# Designing a minibinder against a Chloroflexota DUF3303 protein

The target is a DUF3303 domain-containing protein from Chloroflexota.

Target sequence: MSKFLFLWESVPGYTPADPNERAALLGKLMEMTKKALDEGQITDWGLFAGGGAGYGIGEGTESDALRGAMQFAPYIKFTVHPVLSLKEVGEVMKSMAG

Starting minibinder: GEPLSDAELEQAARQFMRAISDFFAEYGPDDDENQEFVVAMVLMLLAWHRDYLTRAQARAIVDRVEREFPELSREAIERLRRAAQ

Structure prediction before any mutation:
Amino acid sequence: MSKFLFLWESVPGYTPADPNERAALLGKLMEMTKKALDEGQITDWGLFAGGGAGYGIGEGTESDALRGAMQFAPYIKFTVHPVLSLKEVGEVMKSMAG
Amino acid sequence: GEPLSDAELEQAARQFMRAISDFFAEYGPDDDENQEFVVAMVLMLLAWHRDYLTRAQARAIVDRVEREFPELSREAIERLRRAAQ
């Protein structure tokens, strides 16, 4: 189990040109996000103040992270980073000193 | 890009109000997190249409949200109004 930071952004080339389809797609993507939060696949989500991009925080395996990100393809692009806590970093630093 | 026509704005707004209505029907409006999520939904709509909405059209969307969802707190609506400016 690892903690992952997901950096998401909309992909303009895949955003529907028709405004009704665009609104419907956004509704669906937000519904999927809410389900991920409720089911614990992600534990935090945010929109960056500039709009069109944001973050998510989740725990799981690397396969879980990929599977989760792929559900939003091709409309949302993800950059995914495994994350160490302050405690974990401290443990690594302590082990290197020994 | 060019601003949406009145017909295009109406179609997009109607579809999105339905998404909010469905969300509140499923999750309920009386939870602060659900209120925050709806604010995020509207902010994303405005961001995705930034190049296609005039300031007046963005304000009209927020006015419609306020009118159709009186369950939203005053604070939530004020945050949306700031974003639509």
């Amino acid at each position: 189990m690892s903690k992952f930071l997901f950096l998401w952004e909309s992909v303009p080339g895949y955003t529907p040109a028709d405004p009704n389809e665009r609104a419907a797609l956004l509704g669906k993507l937000m519904e999927m996000t809410k389900k991920a939060l409720d089911e614990g696949q992600i534990t935090d989500w945010g929109l960056f103040a500039g709009g069109g991009a944001g973050y998510g925080i989740g725990e799981g395996t690397e396969s879980d992270a990929l599977r989760g990100a792929m559900q939003f393809a091709p409309y949302i692009k993800f950059t995914v980073h495994p994350v160490l806590s302050l405690k974990e970093v401290g443990e690594v630093m302590k082990s290197m000193a020994g | 890009g060019e601003p949406l026509s009145d017909a295009e704005l109406e179609q997009a707004a109607r579809q999105f109000m339905r998404a909010i209505s469905d969300f509140f029907a499923e999750y309920g409006p009386d939870d602060d997190e659900n209120q925050e999520f709806v604010v995020a939904m509207v902010l994303m709509l405005l961001a995705w249409h930034r190049d296609y909405l005039t300031r007046a059209q963005a304000r009209a969307i927020v006015d419609r949200v306020e009118r159709e969802f009186p369950e939203l707190s005053r604070e939530a609506i004020e945050r949306l109004r700031r974003a639509a400016q």

All structures and changes in binding described here are computed predictions, not measurements.

## The helix flanks and the contact with target R22

Step 1 is Y27H/L43F. With these replacements, the modelled complex seems about as tightly bound, so the starting design remains the current lead. Y27, in the binder's first helix, lies against target K34; histidine keeps that contact and adds a hydrogen bond to target E31. In the second helix, F43 rests on target L47 just as L43 does. Elsewhere, binder F16 loses target L26 and binder A40 loses target W45, so gains and losses may cancel.

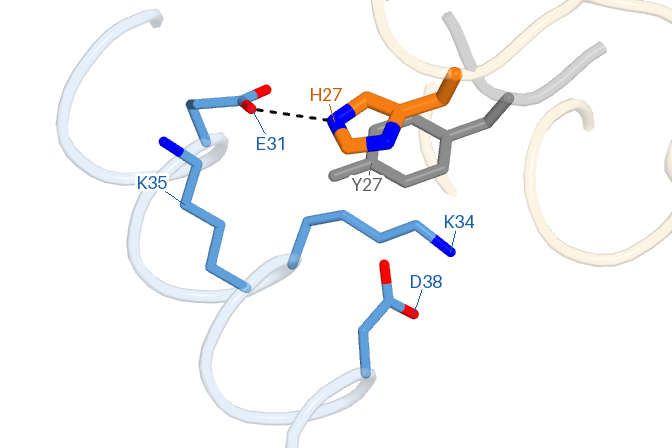
Y27H near target E31, K34, K35 and D38, with the old side chain gray, the new one orange and target residues blue. Here and below, any dashes link polar atoms that lie close in one sampled model; the text goes by what most predictions agree on, which may be fewer bonds.

Step 2 is E8H/M41L. This variant's predicted engagement with the target likely fades. In the current lead, E8 of the first helix touches target P19, and M41 of the second touches target M30. The variant has no reliable placement on the target, so its contacts cannot explain the result. Branched leucine may lack methionine's reach, but the loss could equally come from H8.

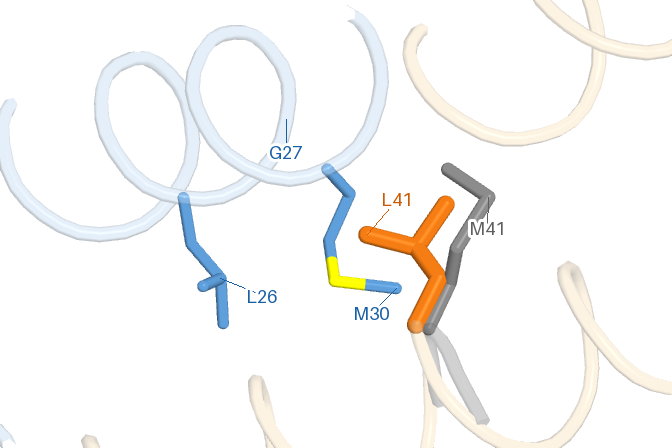
M41L beside target L26, G27 and M30.

Step 3 is P29A/H49T. Per the model, the pair probably impairs recognition of the target. Binder P29 sits in a loop and makes no lasting target contact, whereas H49, at the end of the second helix, leans on target R22 and hydrogen-bonds to it. No dependable pose emerges. Threonine may be too short to make that bond, though removing the proline could also loosen the binder's loop.

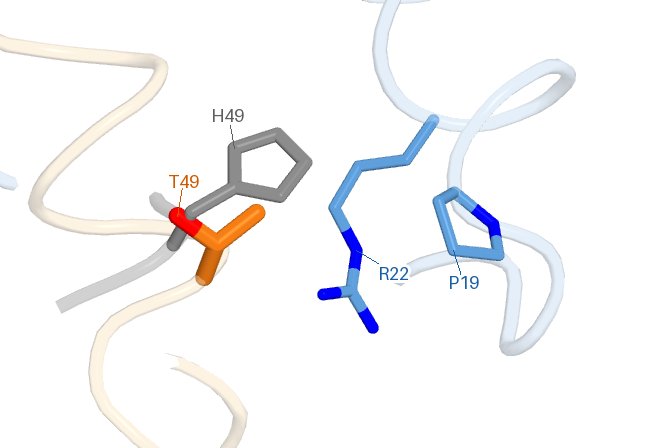
H49T near target P19 and R22.

Step 4 is H49N. The binder bearing it is predicted to stick to the target better than the current lead, and the replacement is carried forward. Asparagine keeps the hydrogen bond to target R22 while giving up the ring's packing. Its amide oxygen is a good acceptor for arginine and extends farther than threonine's hydroxyl. A well-placed polar group therefore seems to matter more here than bulk.

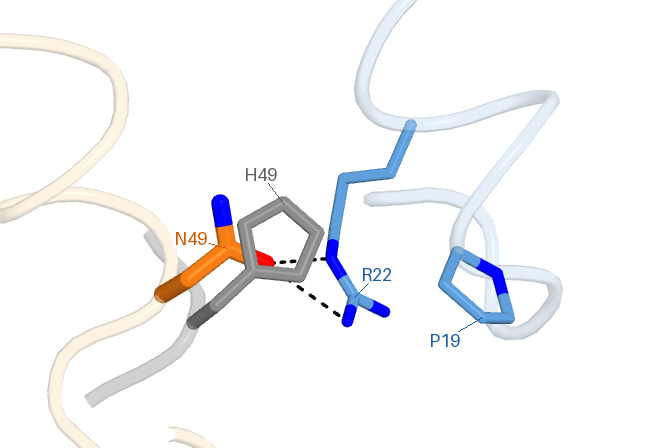
H49N with target P19 and R22.

## The tryptophan site and its neighbours

Step 5 is W48Q. With this replacement, the modelled complex seems far more loosely bound. W48, late in the binder's second helix, nestles among target S10, T15, L25, L26 and L29, a site formed where a strand, a loop and a helix meet. The glutamine variant finds no convincing pose. A narrow, polar side chain presumably cannot cover the leucines as the broad indole ring does.

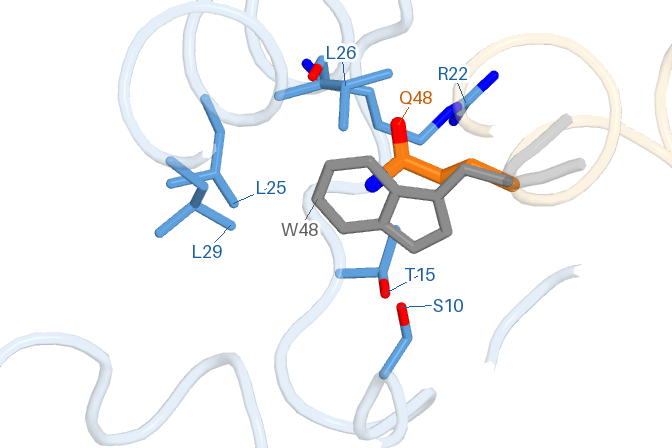
W48Q among target S10, T15, R22, L25, L26 and L29.

Step 6 is W48N. The variant's computed engagement with the target likely fades sharply, and its position on the target is again uncertain. Asparagine is shorter than glutamine and would leave still more of the tryptophan site empty. The amide that suits binder position 49 thus appears unsuitable just one residue away, where the surroundings are largely nonpolar.

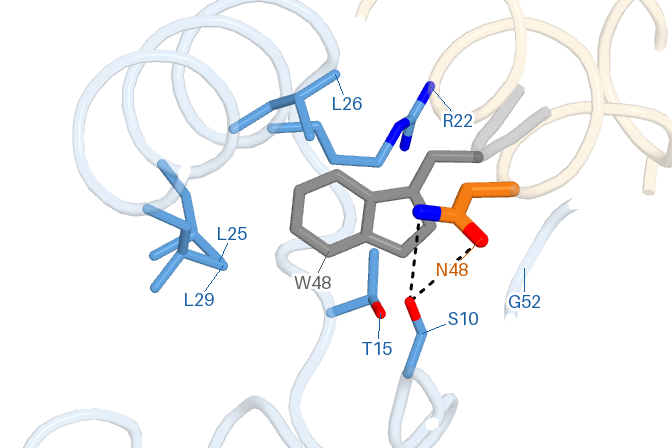
W48N among target S10, T15, R22, L25, L26, L29 and G52.

Step 7 is A40M. Per the model, it probably impairs recognition of the target. A40, in the binder's second helix, sits against W45 on a target strand, and the methionine variant cannot be placed with confidence. Alanine may suit this spot because it lets the helix approach the strand closely. Extra hydrophobic surface helps only where there is room for it.

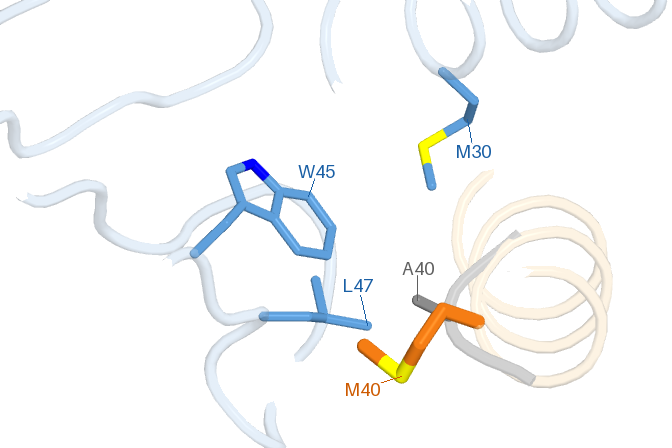
A40M near target M30, W45 and L47.

Step 8 is R50N. The binder bearing it is expected to stick to the target far worse than the current lead. R50, in the loop after the binder's second helix, hydrogen-bonds to the backbone of target G50. The variant yields no trustworthy pose. Arginine is long and rich in hydrogen-bond donors, and asparagine plausibly cannot span the same gap.

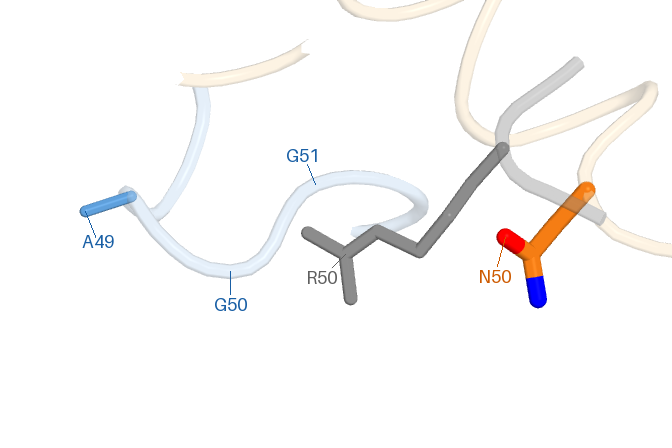
R50N beside target A49, G50 and G51.

Step 9 is L45E/W48Y. With these replacements, the predicted complex seems much more loosely bound, and no clear arrangement emerges. Binder L45 and W48 both press on target L26 in the current lead. Glutamate would bring a charge against that leucine, while tyrosine offers a smaller ring than tryptophan. Either could be costly, so this step does not show whether tyrosine alone is tolerated.

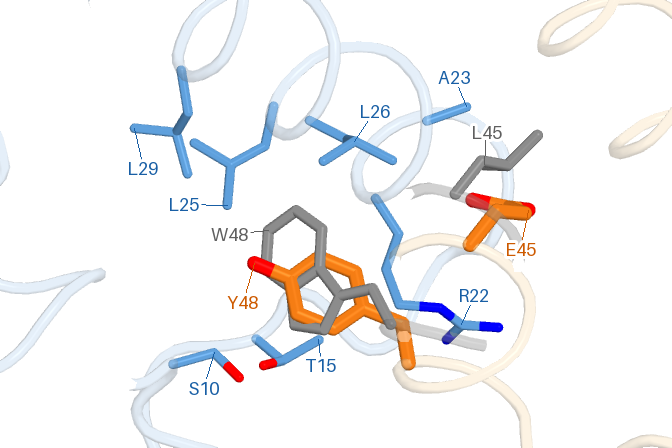
L45E/W48Y near target S10, T15, R22, A23, L25, L26 and L29.

## The aromatic residues of the first helix

Step 10 is Y27D/R50Y. This variant's modelled engagement with the target likely falls steeply, and it has no settled pose. The pair removes both the ring lying on target K34 and the arginine bonded to the backbone of target G50. Aspartate could in principle attract the lysine, but it offers little packing surface, and acidic target D38 is nearby. The two effects cannot be separated.

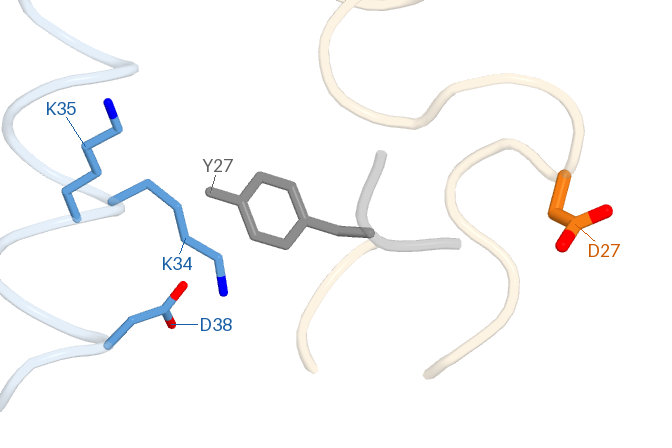
Y27D, with the variant laid onto the earlier design's pose, near target K34, K35 and D38.

Step 11 is Y27L. Per the model, it probably impairs recognition of the target severely. The variant cannot be positioned reliably, and this time the loss traces to binder position 27 alone. Tyrosine, and histidine in step 1, can each lay a flat ring with a polar edge along target K34. Leucine and aspartate cannot, which suggests that the site prefers such a ring to simple hydrophobicity or charge.

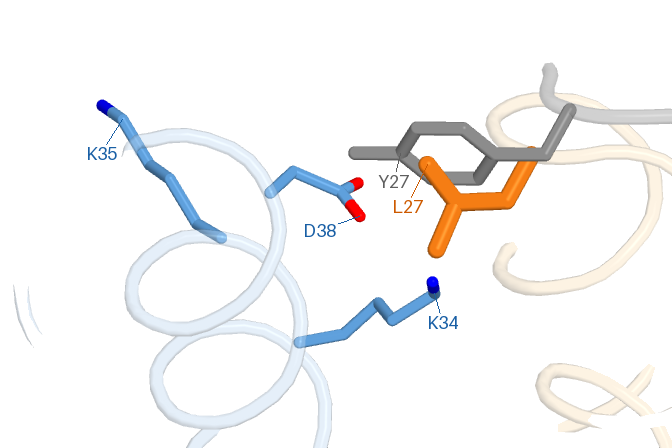
Y27L near target K34, K35 and D38.

Step 12 is F16A. The binder bearing it is predicted to stick to the target worse than the current lead. F16 extends from the binder's first helix onto target L26, whereas alanine only grazes target A23. The likely cost is lost nonpolar cover over the target helix, since a methyl group cannot reach as far as a phenyl ring.

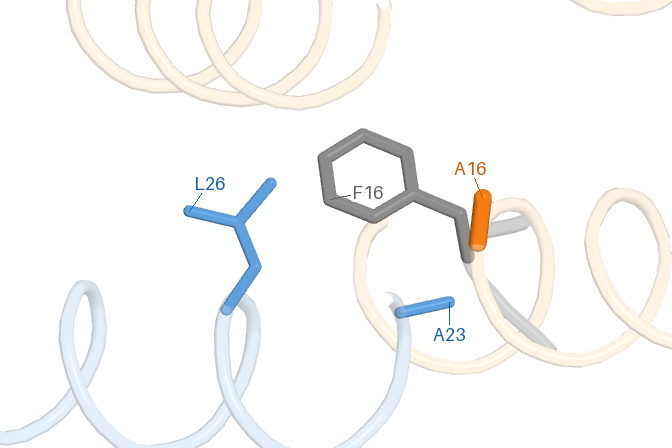
F16A beside target A23 and L26.

## The second helix between the target's helix and strand

Step 13 is M41F. With this replacement, the modelled complex seems far more tightly bound, and the variant becomes the current lead. Where methionine touches only target M30, phenylalanine also reaches target L26, L29 and W45, bridging helix and strand. Binder F23 gains a contact with target M30, and binder L45 gains one with target A23. The ring appears to fill a hydrophobic hollow that methionine, and perhaps the leucine of step 2, leaves partly empty.

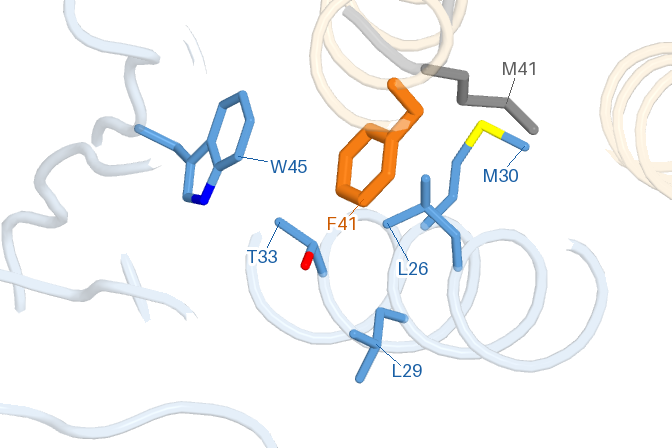
M41F among target L26, L29, M30, T33 and W45.

Step 14 is Q15T/F37L. This variant's predicted engagement with the target likely intensifies, and both replacements join the current lead. In the binder's first helix, threonine keeps glutamine's contacts with target A23 and A24 and turns a simple touch on target N20 into a hydrogen bond. In the second, the new leucine stays against target K34 and L37 but trades target T33 for W45.

Binder E33 also forms a salt bridge with target K34 and meets target L37, although it comes close to the like charge of target D38. The smaller leucine may let this end of the helix settle in, but neither replacement can be credited alone.

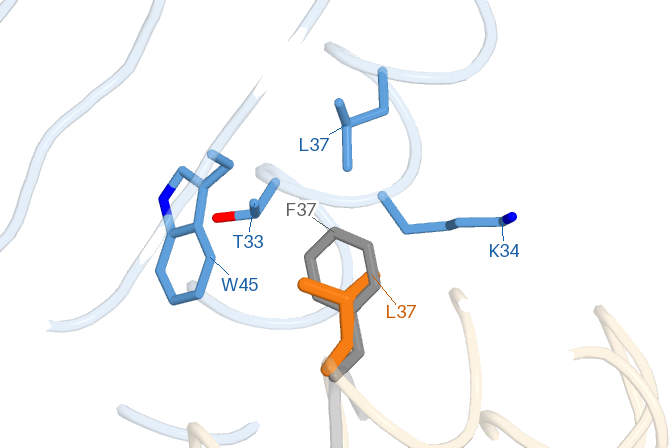
F37L near target T33, K34, L37 and W45.

Step 15 is L43M. Per the model, it probably leaves recognition of the target intact, and the current lead keeps its leucine. Both side chains rest on target L47, as phenylalanine does in step 1. This position in the binder's second helix seems to accept nonpolar residues of several shapes.

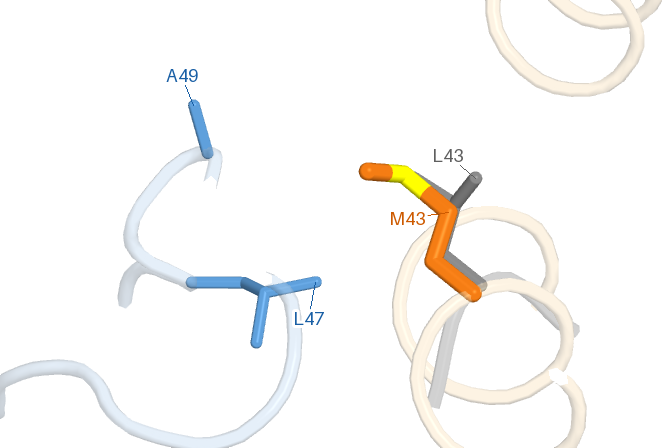
L43M beside target L47 and A49.

Step 16 is A40M/R50T. The binder bearing this pair is expected to stick to the target worse than the current lead. Methionine keeps alanine's contacts with target W45 and L47 and adds target G46. Binder L37 picks up target T33, but binder F41 loses target W45. Binder R50 by now only brushes target G50, and threonine makes no stable contact. Crowding by methionine would agree with step 7, although R50T may contribute.

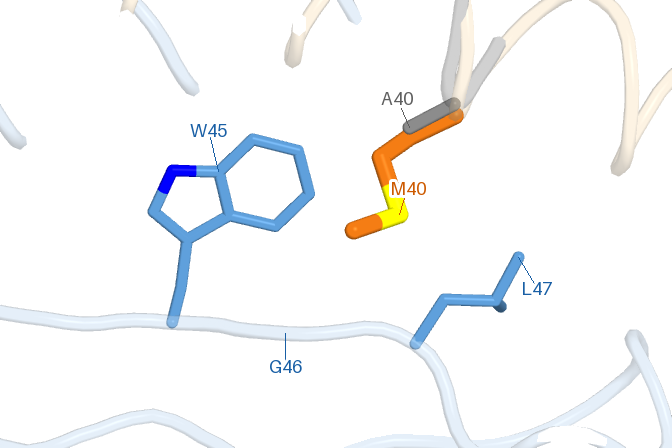
A40M against target W45, G46 and L47.

## What the target asks of a binder

The best design overall is that of step 14, carrying Q15T/F37L/M41F/H49N. It is predicted to bind far better than the starting design, and its interface is modelled with confidence.

Final minibinder: GEPLSDAELEQAARTFMRAISDFFAEYGPDDDENQELVVAFVLMLLAWNRDYLTRAQARAIVDRVEREFPELSREAIERLRRAAQ

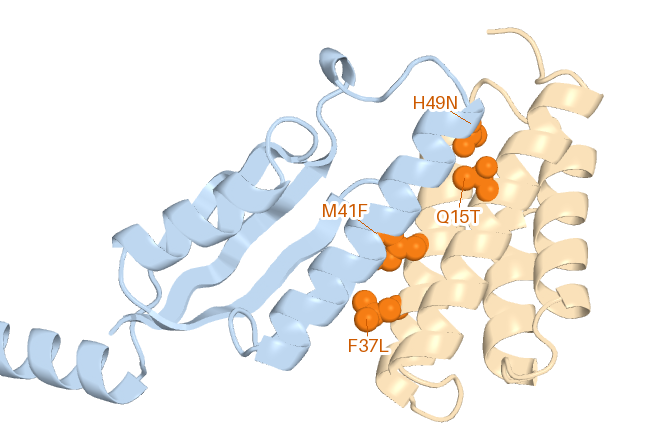
The whole final complex, with the target pale blue, the binder pale orange and side chains that differ from the start as orange spheres.

The predictions favor large aromatic residues at the hydrophobic centre: binder W48 in the site lined by target L25, L26 and L29, F41 between target M30 and W45, and F16 over target L26. Binder M44 and L45 add to that nonpolar cover. Beside the target strand, the predictions favor a small alanine at binder position 40, while position 43 tolerates varied hydrophobic side chains.

Around the rim, they favor binder N49 as a hydrogen-bond partner for target R22, and a ring such as binder Y27 along target K34. Threonine at binder position 15 and leucine at 37 are favored as a pair. Binder R50 is worth keeping, since every variant that replaces it fares worse, even though its contact is faint in the final design.

The changes to avoid, according to these predictions, are polar amides in place of binder W48, alanine at 16, leucine at 27 and added bulk at 40. A charge at binder position 45 is also suspect, though it is never tested alone.